# Side-chain preferences of a nanobody against an XRE family regulator

The target is an XRE family transcriptional regulator from Eubacteriales, possibly a single domain of it.

Target sequence: MKKAKSTGELTNAIIQTTDIKGYISDNDKEFIHKPFHTILMDIIVEKDLDNKDVIEKSSLNRVYFYHLLSGKRKPSRNKVIQLAFGLGLDLDETQQLLKISRMKELYSKLKRDAIIIYAISNKMSLVEAEILLEEEDAEIICT

Starting nanobody, numbered sequentially like the target: EVQLVESGGGVVQPGGSLRLSCVASRIFSDYSLMAWYRQTPGNQRDWLATIDDDGDTSYADSVKGRFTVSRDNAKNTVYLQMNSLRPEDTALYYCRDWMDSYWGQGTLVTVSS

This is the structural model for those sequences.
Amino acid sequence: MKKAKSTGELTNAIIQTTDIKGYISDNDKEFIHKPFHTILMDIIVEKDLDNKDVIEKSSLNRVYFYHLLSGKRKPSRNKVIQLAFGLGLDLDETQQLLKISRMKELYSKLKRDAIIIYAISNKMSLVEAEILLEEEDAEIICT
Amino acid sequence: EVQLVESGGGVVQPGGSLRLSCVASRIFSDYSLMAWYRQTPGNQRDWLATIDDDGDTSYADSVKGRFTVSRDNAKNTVYLQMNSLRPEDTALYYCRDWMDSYWGQGTLVTVSS
């Protein structure tokens, strides 16, 4: 089995192919197939997380959280960031969750995002990250 | 105390059908979210299907079109109708209550000629 390809490698292969149907068939596993709610369920089961703890640490409404699990709701970018804290994700996992959710990744040249990157990388709570954001006059996550 | 009891497993030939049941021992609150999983030895449990309190369903790609989840709230029961069964569907089947984070004991399905 091949190592996972970078986005740049995939883009270059797409640009160069003369057989798009062959490319699609050969690279099926590289495409995003799972809806967000199944990814969320997979993380909770894989990490053996307690739903109550996730809700508390993410500061999400309980009903809203279960609508995310059922697929009735799709999260905003801020909600995905709240989930990153609630699920105890590291930076790589957080960036992947944002990508899969079709959200802009955290970008270190944006002050707000830099603070969030710092908070996640240093295993700060969502509450601690909010305090840091307010101190730096950046938009808070929970609105 | 909440318990989930799966039943309806058994031995069936390829192409056959089975209907699994999951009965809850107590009435659940609003926002019930019930799911079916299956597990083969040495592997993690695989998600198959979910049904919420409104009856809305979702399915894993591997079972779409063959499996149907349904519920009867009056009986506190969730069902999994499995059609066009294949040998690779052989597994221990579990239901899960996401509200209370409980698993059932499982019911064994064997698909073999």

Every structure here, and every gain, loss or tie, is a computed estimate rather than a measurement.

## The CDR loops and the target's helices

The first variant mutates the nanobody's CDR3, W to I at position 98 and M to Q at position 99, and ranks lower than the starting design, which remains the reference. W98 lies against the target's helical residues M41, I44, V45 and L69, and M99 against its R62 and Y66. The variant cannot be placed reliably, perhaps because a smaller side chain and a more polar one cover this largely hydrophobic surface poorly.

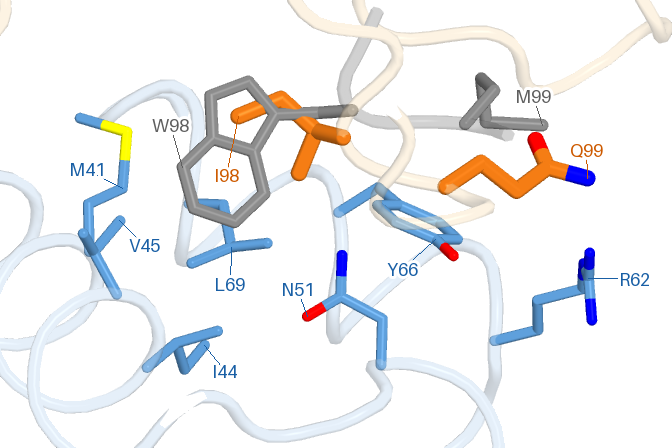
W to I at position 98 and M to Q at position 99 near the target's M41, R62 and Y66, with old side chains gray, new ones orange and target residues blue. Here and below, any dashes link polar atoms that lie close in one sampled model; a bond that most other predictions lack is treated as absent in the text.

Changing L to R at position 33 in CDR1 and D to K at position 52 in CDR2 is predicted to diminish binding. In the reference, L33 touches the target's L69 and S70, and D52 forms a salt bridge with its K72. No dependable pose emerges, and the two new positive charges may be unwelcome near that lysine.

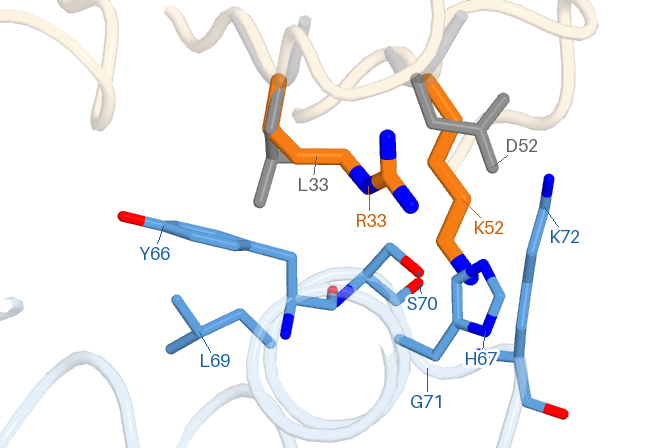
L to R at position 33 and D to K at position 52, laid onto the earlier pose beside the target's L69, S70 and K72.

With W to F at position 98 alone, the nanobody is far more likely to bind, by the model. F98 retains the tryptophan's contacts with the target's M41, I44, V45 and L69, and its backbone hydrogen bond to N51. Nearby, M99 reaches the target's F65, D100 pairs with its R62 and framework Y37 meets its V45, although W47 leaves the target's H37. The smaller ring plausibly lets the loop settle more closely. This variant becomes the reference.

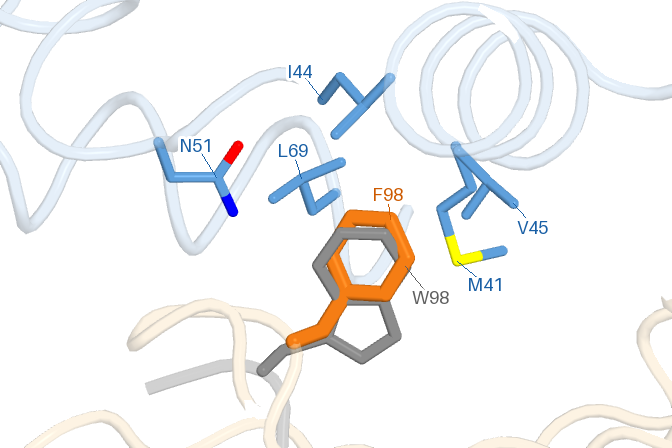
W to F at position 98 among the target's M41, I44, V45 and L69.

A variant with D to Y at position 30 in CDR1 and M to Y at position 99 ranks far lower. D30 only grazes the target's R62, and Y30 finds no lasting partner. Y99 hydrogen bonds to the target's R62 and Y66 but gives up F65, while the nanobody's L33, D52 and D53 all lose contact with Y66. The new bonds apparently do not repay this disruption.

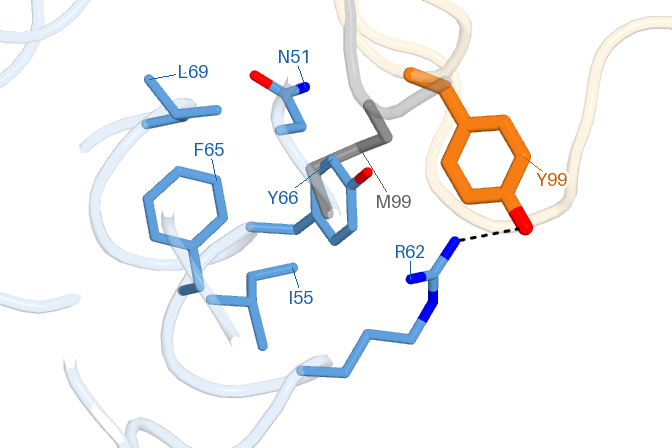
M to Y at position 99 beside the target's R62, F65 and Y66.

Mutating M to K at position 99 and S to Y at position 101, both in CDR3, is predicted to destabilize the complex greatly. The reference's S101 hydrogen bonds to the backbone of the target's N51, and the variant has no trustworthy pose. Lysine would bring positive charge toward the target's R62 and tyrosine might crowd N51, but their effects cannot be separated.

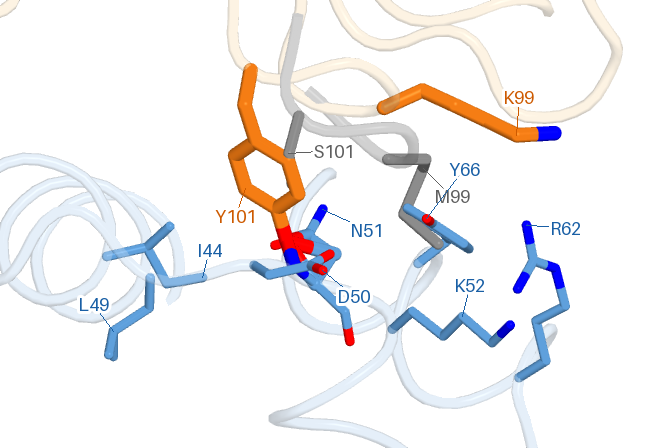
M to K at position 99 and S to Y at position 101 near the target's N51, R62 and Y66.

The combination of S to D at position 29 in CDR1 and S to D at position 101 is far inferior by the score. S29 merely brushes the target's R62, whereas S101 holds its N51. The variant's placement is uncertain, though one possible cause is repulsion between D101 and the target's D50.

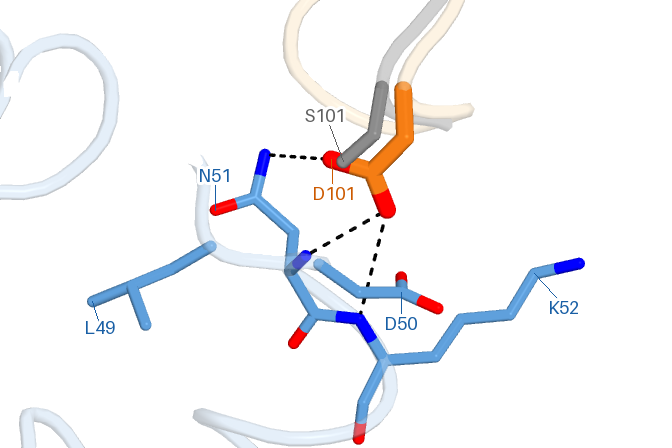
S to D at position 101 beside the target's D50 and N51.

Replacing Y with L at position 31 in CDR1 and M with V at position 99 makes binding far less likely, by the model. L31 keeps the target's V63 but loses Y66, and V99 keeps Y66 but loses R62 and F65. The nanobody's L33, D52 and D53 also part from Y66, with D53 turning to the target's K72. Both replacements seem too short to span this helix.

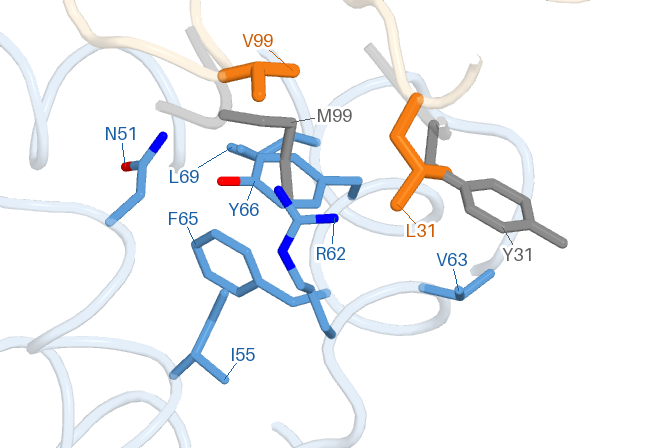
Y to L at position 31 and M to V at position 99 along the target's R62, V63, F65 and Y66.

## The polar rim and neighboring hydrophobic contacts

S to N at position 32 in CDR1, together with S to Q at position 101, is predicted to boost binding. Residue 32 stays at the fringe of the target's Y66. Q101 extends the serine's contact, hydrogen bonding to the backbones of the target's L49 and N51 and to the N51 side chain, while resting against D50 and N51. The nanobody's M99 gains a backbone bond to N51 and its T50 meets the target's M41, though its Y37 leaves V45. Glutamine's long, neutral amide is the likelier contributor, but it is not tested alone. Both mutations enter the reference.

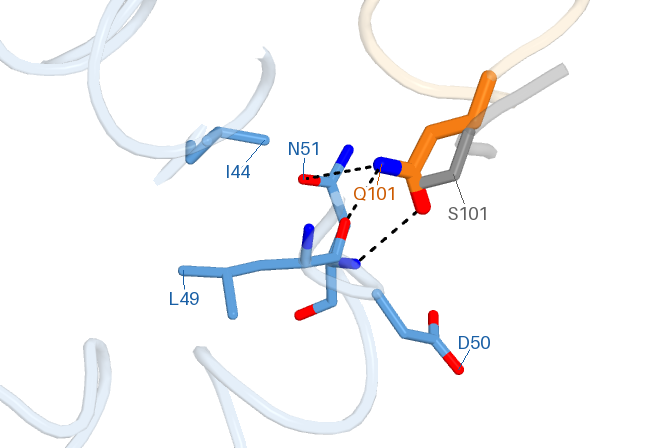
S to Q at position 101 beside the target's L49, D50 and N51.

The variant carrying N to E at position 32 and F to L at position 98 ranks lower. E32 remains marginal to the target's Y66. L98 preserves the backbone bond to N51 and the contact with M41, but no longer reaches the target's I44, V45 or L69. An aliphatic side chain probably fills this patch less well than a ring.

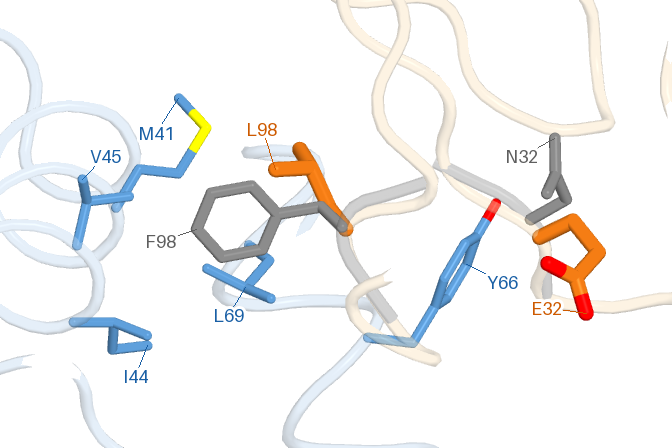
N to E at position 32 and F to L at position 98 with the target's M41, I44, V45, Y66 and L69.

Two CDR2 mutations, D to L at position 54 and S to L at position 58, leave the ranking essentially unchanged and are not retained. L54 forfeits a salt bridge with the target's K72, while L58 rests on the target's H37, which serine scarcely reaches. The loss and gain may cancel, or both may matter little.

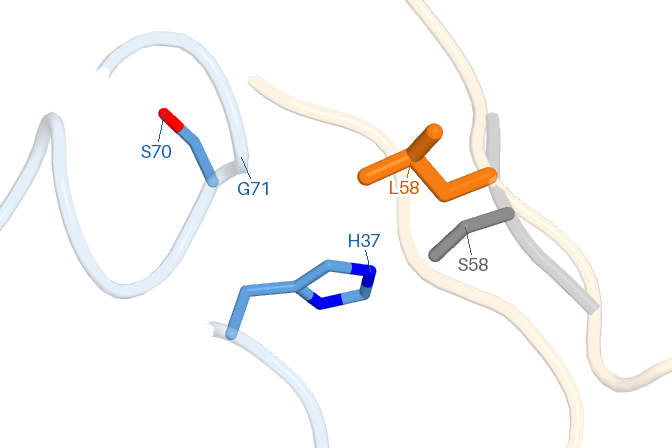
S to L at position 58 next to the target's H37.

Introducing L to F at position 33 and D to Y at position 100 is predicted to diminish binding sharply. F33 holds the target's L69 and S70 but loses Y66, and Y100 replaces the salt bridge to R62 with no stable contact. The nanobody's D53 takes over from D56 at the target's K72, and F98 slips off I44. The lost charge pair and the extra bulk could each contribute.

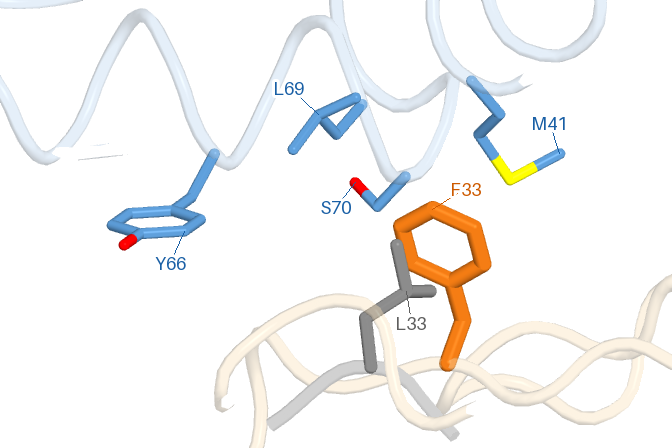
L to F at position 33 near the target's Y66, L69 and S70.

With D to W at position 52 and Q to W at position 101, the design is far inferior by the score. D52 normally contacts the target's Y66 and K72, and Q101 bonds to its L49 and N51. No reliable complex is obtained, presumably because the large indoles cannot reproduce these polar interactions.

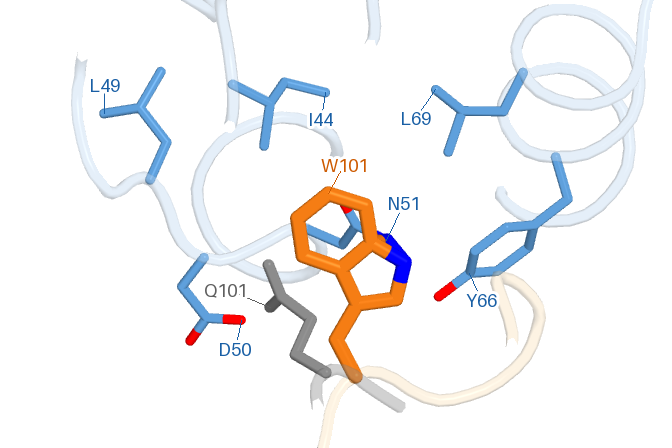
Q to W at position 101 near the target's L49, D50 and N51.

## Contacts around the target's Y66, K72 and H37

Changing D to L at position 53 and D to N at position 54 is predicted to destabilize the complex. L53 loses the backbone hydrogen bond to the target's Y66, and uncharged N54 abandons its K72. Because the earlier loss of D54 comes with no net penalty, position 53 may matter more, although that variant also gains a contact through L58.

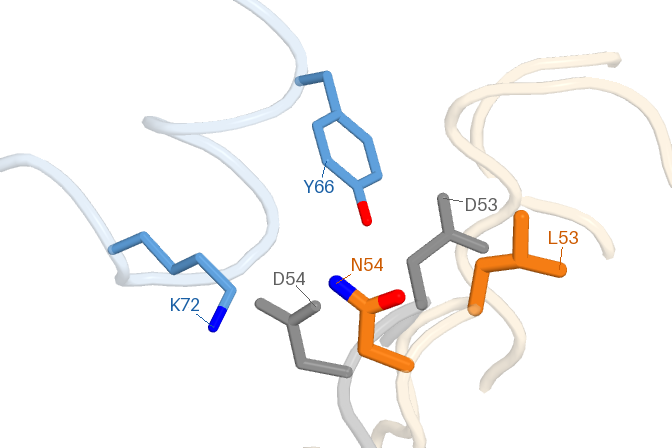
D to L at position 53 and D to N at position 54 beside the target's Y66 and K72.

A CDR1 variant, Y to H at position 31 and L to Y at position 33, ranks far lower. The original pair covers the target's V63, Y66, L69 and S70, and the new pair yields no credible pose. Histidine may offer too little nonpolar surface, and tyrosine, like phenylalanine, may be too bulky at position 33.

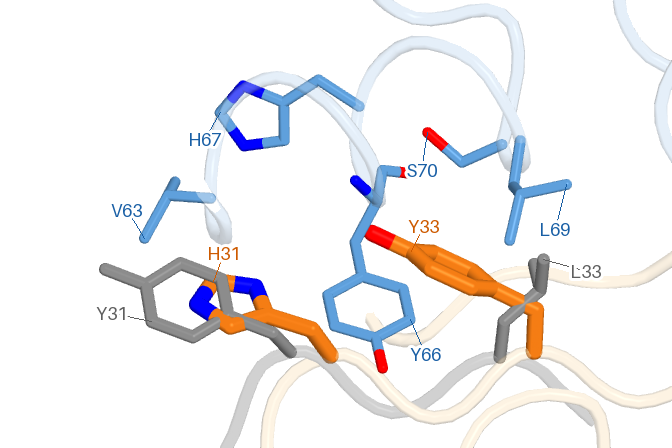
Y to H at position 31 and L to Y at position 33 near the target's V63, Y66, L69 and S70.

Binding is far less likely, by the model, after D to E at position 53 and D to F at position 56. E53 makes no persistent contact, and F56 lies against the target's G71 and K72 in place of a salt bridge. The nanobody's Y31 and L33 leave the target's Y66, and F98 leaves its I44. Preserving charge at position 53 thus does not preserve its hydrogen bond in this variant.

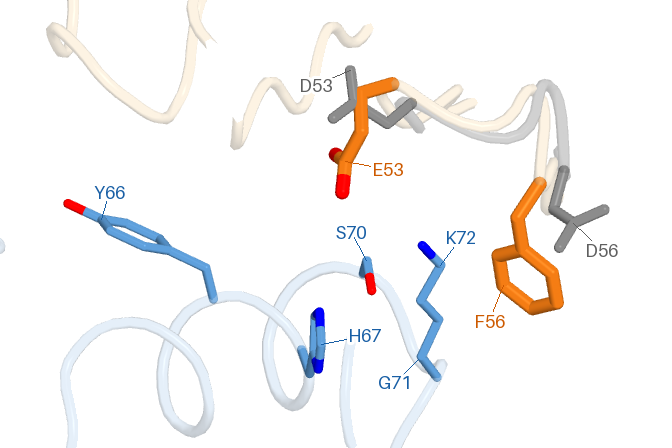
D to E at position 53 and D to F at position 56 near the target's Y66, G71 and K72.

The pairing of D to N at position 52 with M to I at position 99 is inferior by the score. N52 trades the target's Y66 and K72 for a hydrogen bond to the S70 backbone, and the nanobody's D53 replaces D56 as a partner of K72. I99 keeps the target's N51 and Y66 but, like valine, misses R62 and F65, suggesting that methionine's unbranched reach matters.

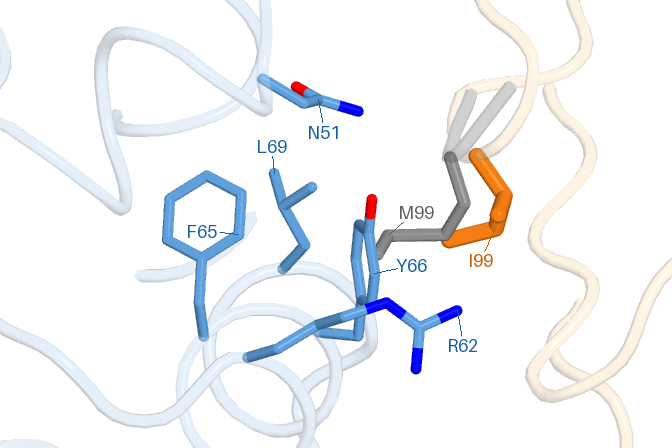
M to I at position 99 beside the target's R62, F65 and Y66.

Combining D to W at position 52 with S to H at position 58 is predicted to diminish binding greatly. The mutations remove an acidic partner of the target's K72 and alter a slight contact with its H37, and the resulting pose is unreliable. Both variants containing W52 behave this way, which casts suspicion on tryptophan without clearing histidine.

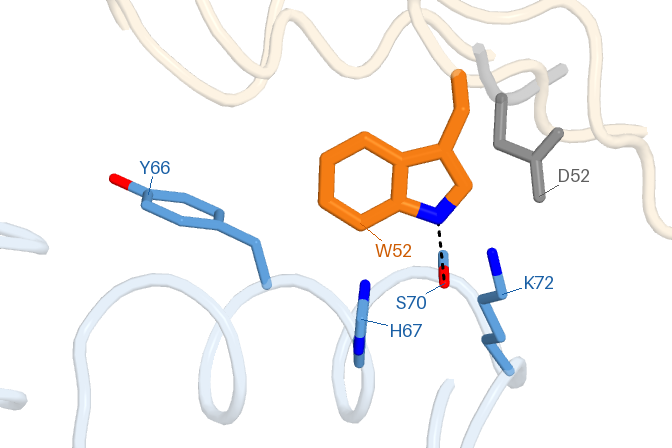
D to W at position 52 near the target's Y66, S70 and K72.

S to F at position 58, with R to M at position 96 in CDR3, is predicted to stabilize the complex. F58 lies against the target's H37, which serine only skims, and the two rings may pack favorably. M96 loses arginine's faint contact with the target's V45, and L33 leaves its Y66. The contacts reveal no benefit from M96, but neither mutation is isolated, and both are kept.

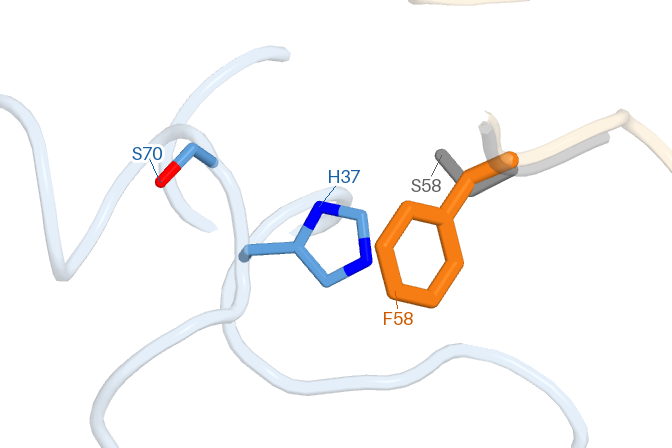
S to F at position 58 next to the target's H37.

## The interface as a whole

This last reference is the best design overall. It carries N32, F58, M96, F98 and Q101, ranks far higher than the starting nanobody and has a confidently predicted interface.

Final sequence: EVQLVESGGGVVQPGGSLRLSCVASRIFSDYNLMAWYRQTPGNQRDWLATIDDDGDTFYADSVKGRFTVSRDNAKNTVYLQMNSLRPEDTALYYCMDFMDQYWGQGTLVTVSS

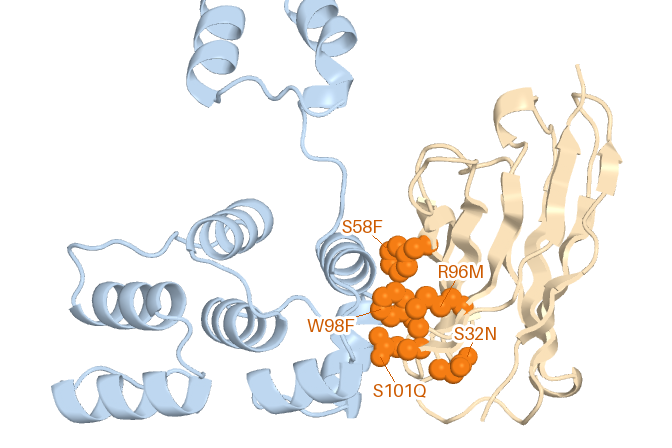
The final complex, with the target pale blue, the nanobody pale orange and side chains that differ from the start as orange spheres.

The predictions favor a compact aromatic ring at nanobody position 98, over the target's M41, I44, V45 and L69. Phenylalanine's advantage over tryptophan is the only effect isolated by a single mutation. The remaining preferences are inferred from paired changes: flexible methionine at 99 across the target's R62, F65 and Y66, aspartate at 100 opposite R62, and neutral glutamine at 101 for the L49 backbone and N51.

In CDR1, the model prefers tyrosine at 31 and leucine at 33 against the helix running through the target's V63 and S70. In CDR2, it favors aspartates at 52 and 56 facing the target's K72, another at 53 beside Y66, and phenylalanine at 58 on H37, while D54 appears more negotiable. The predictions weigh against aliphatic residues at 98, branched or polar ones at 99, bulky rings at 33, 52 and 101, and charges that match the neighboring target residue.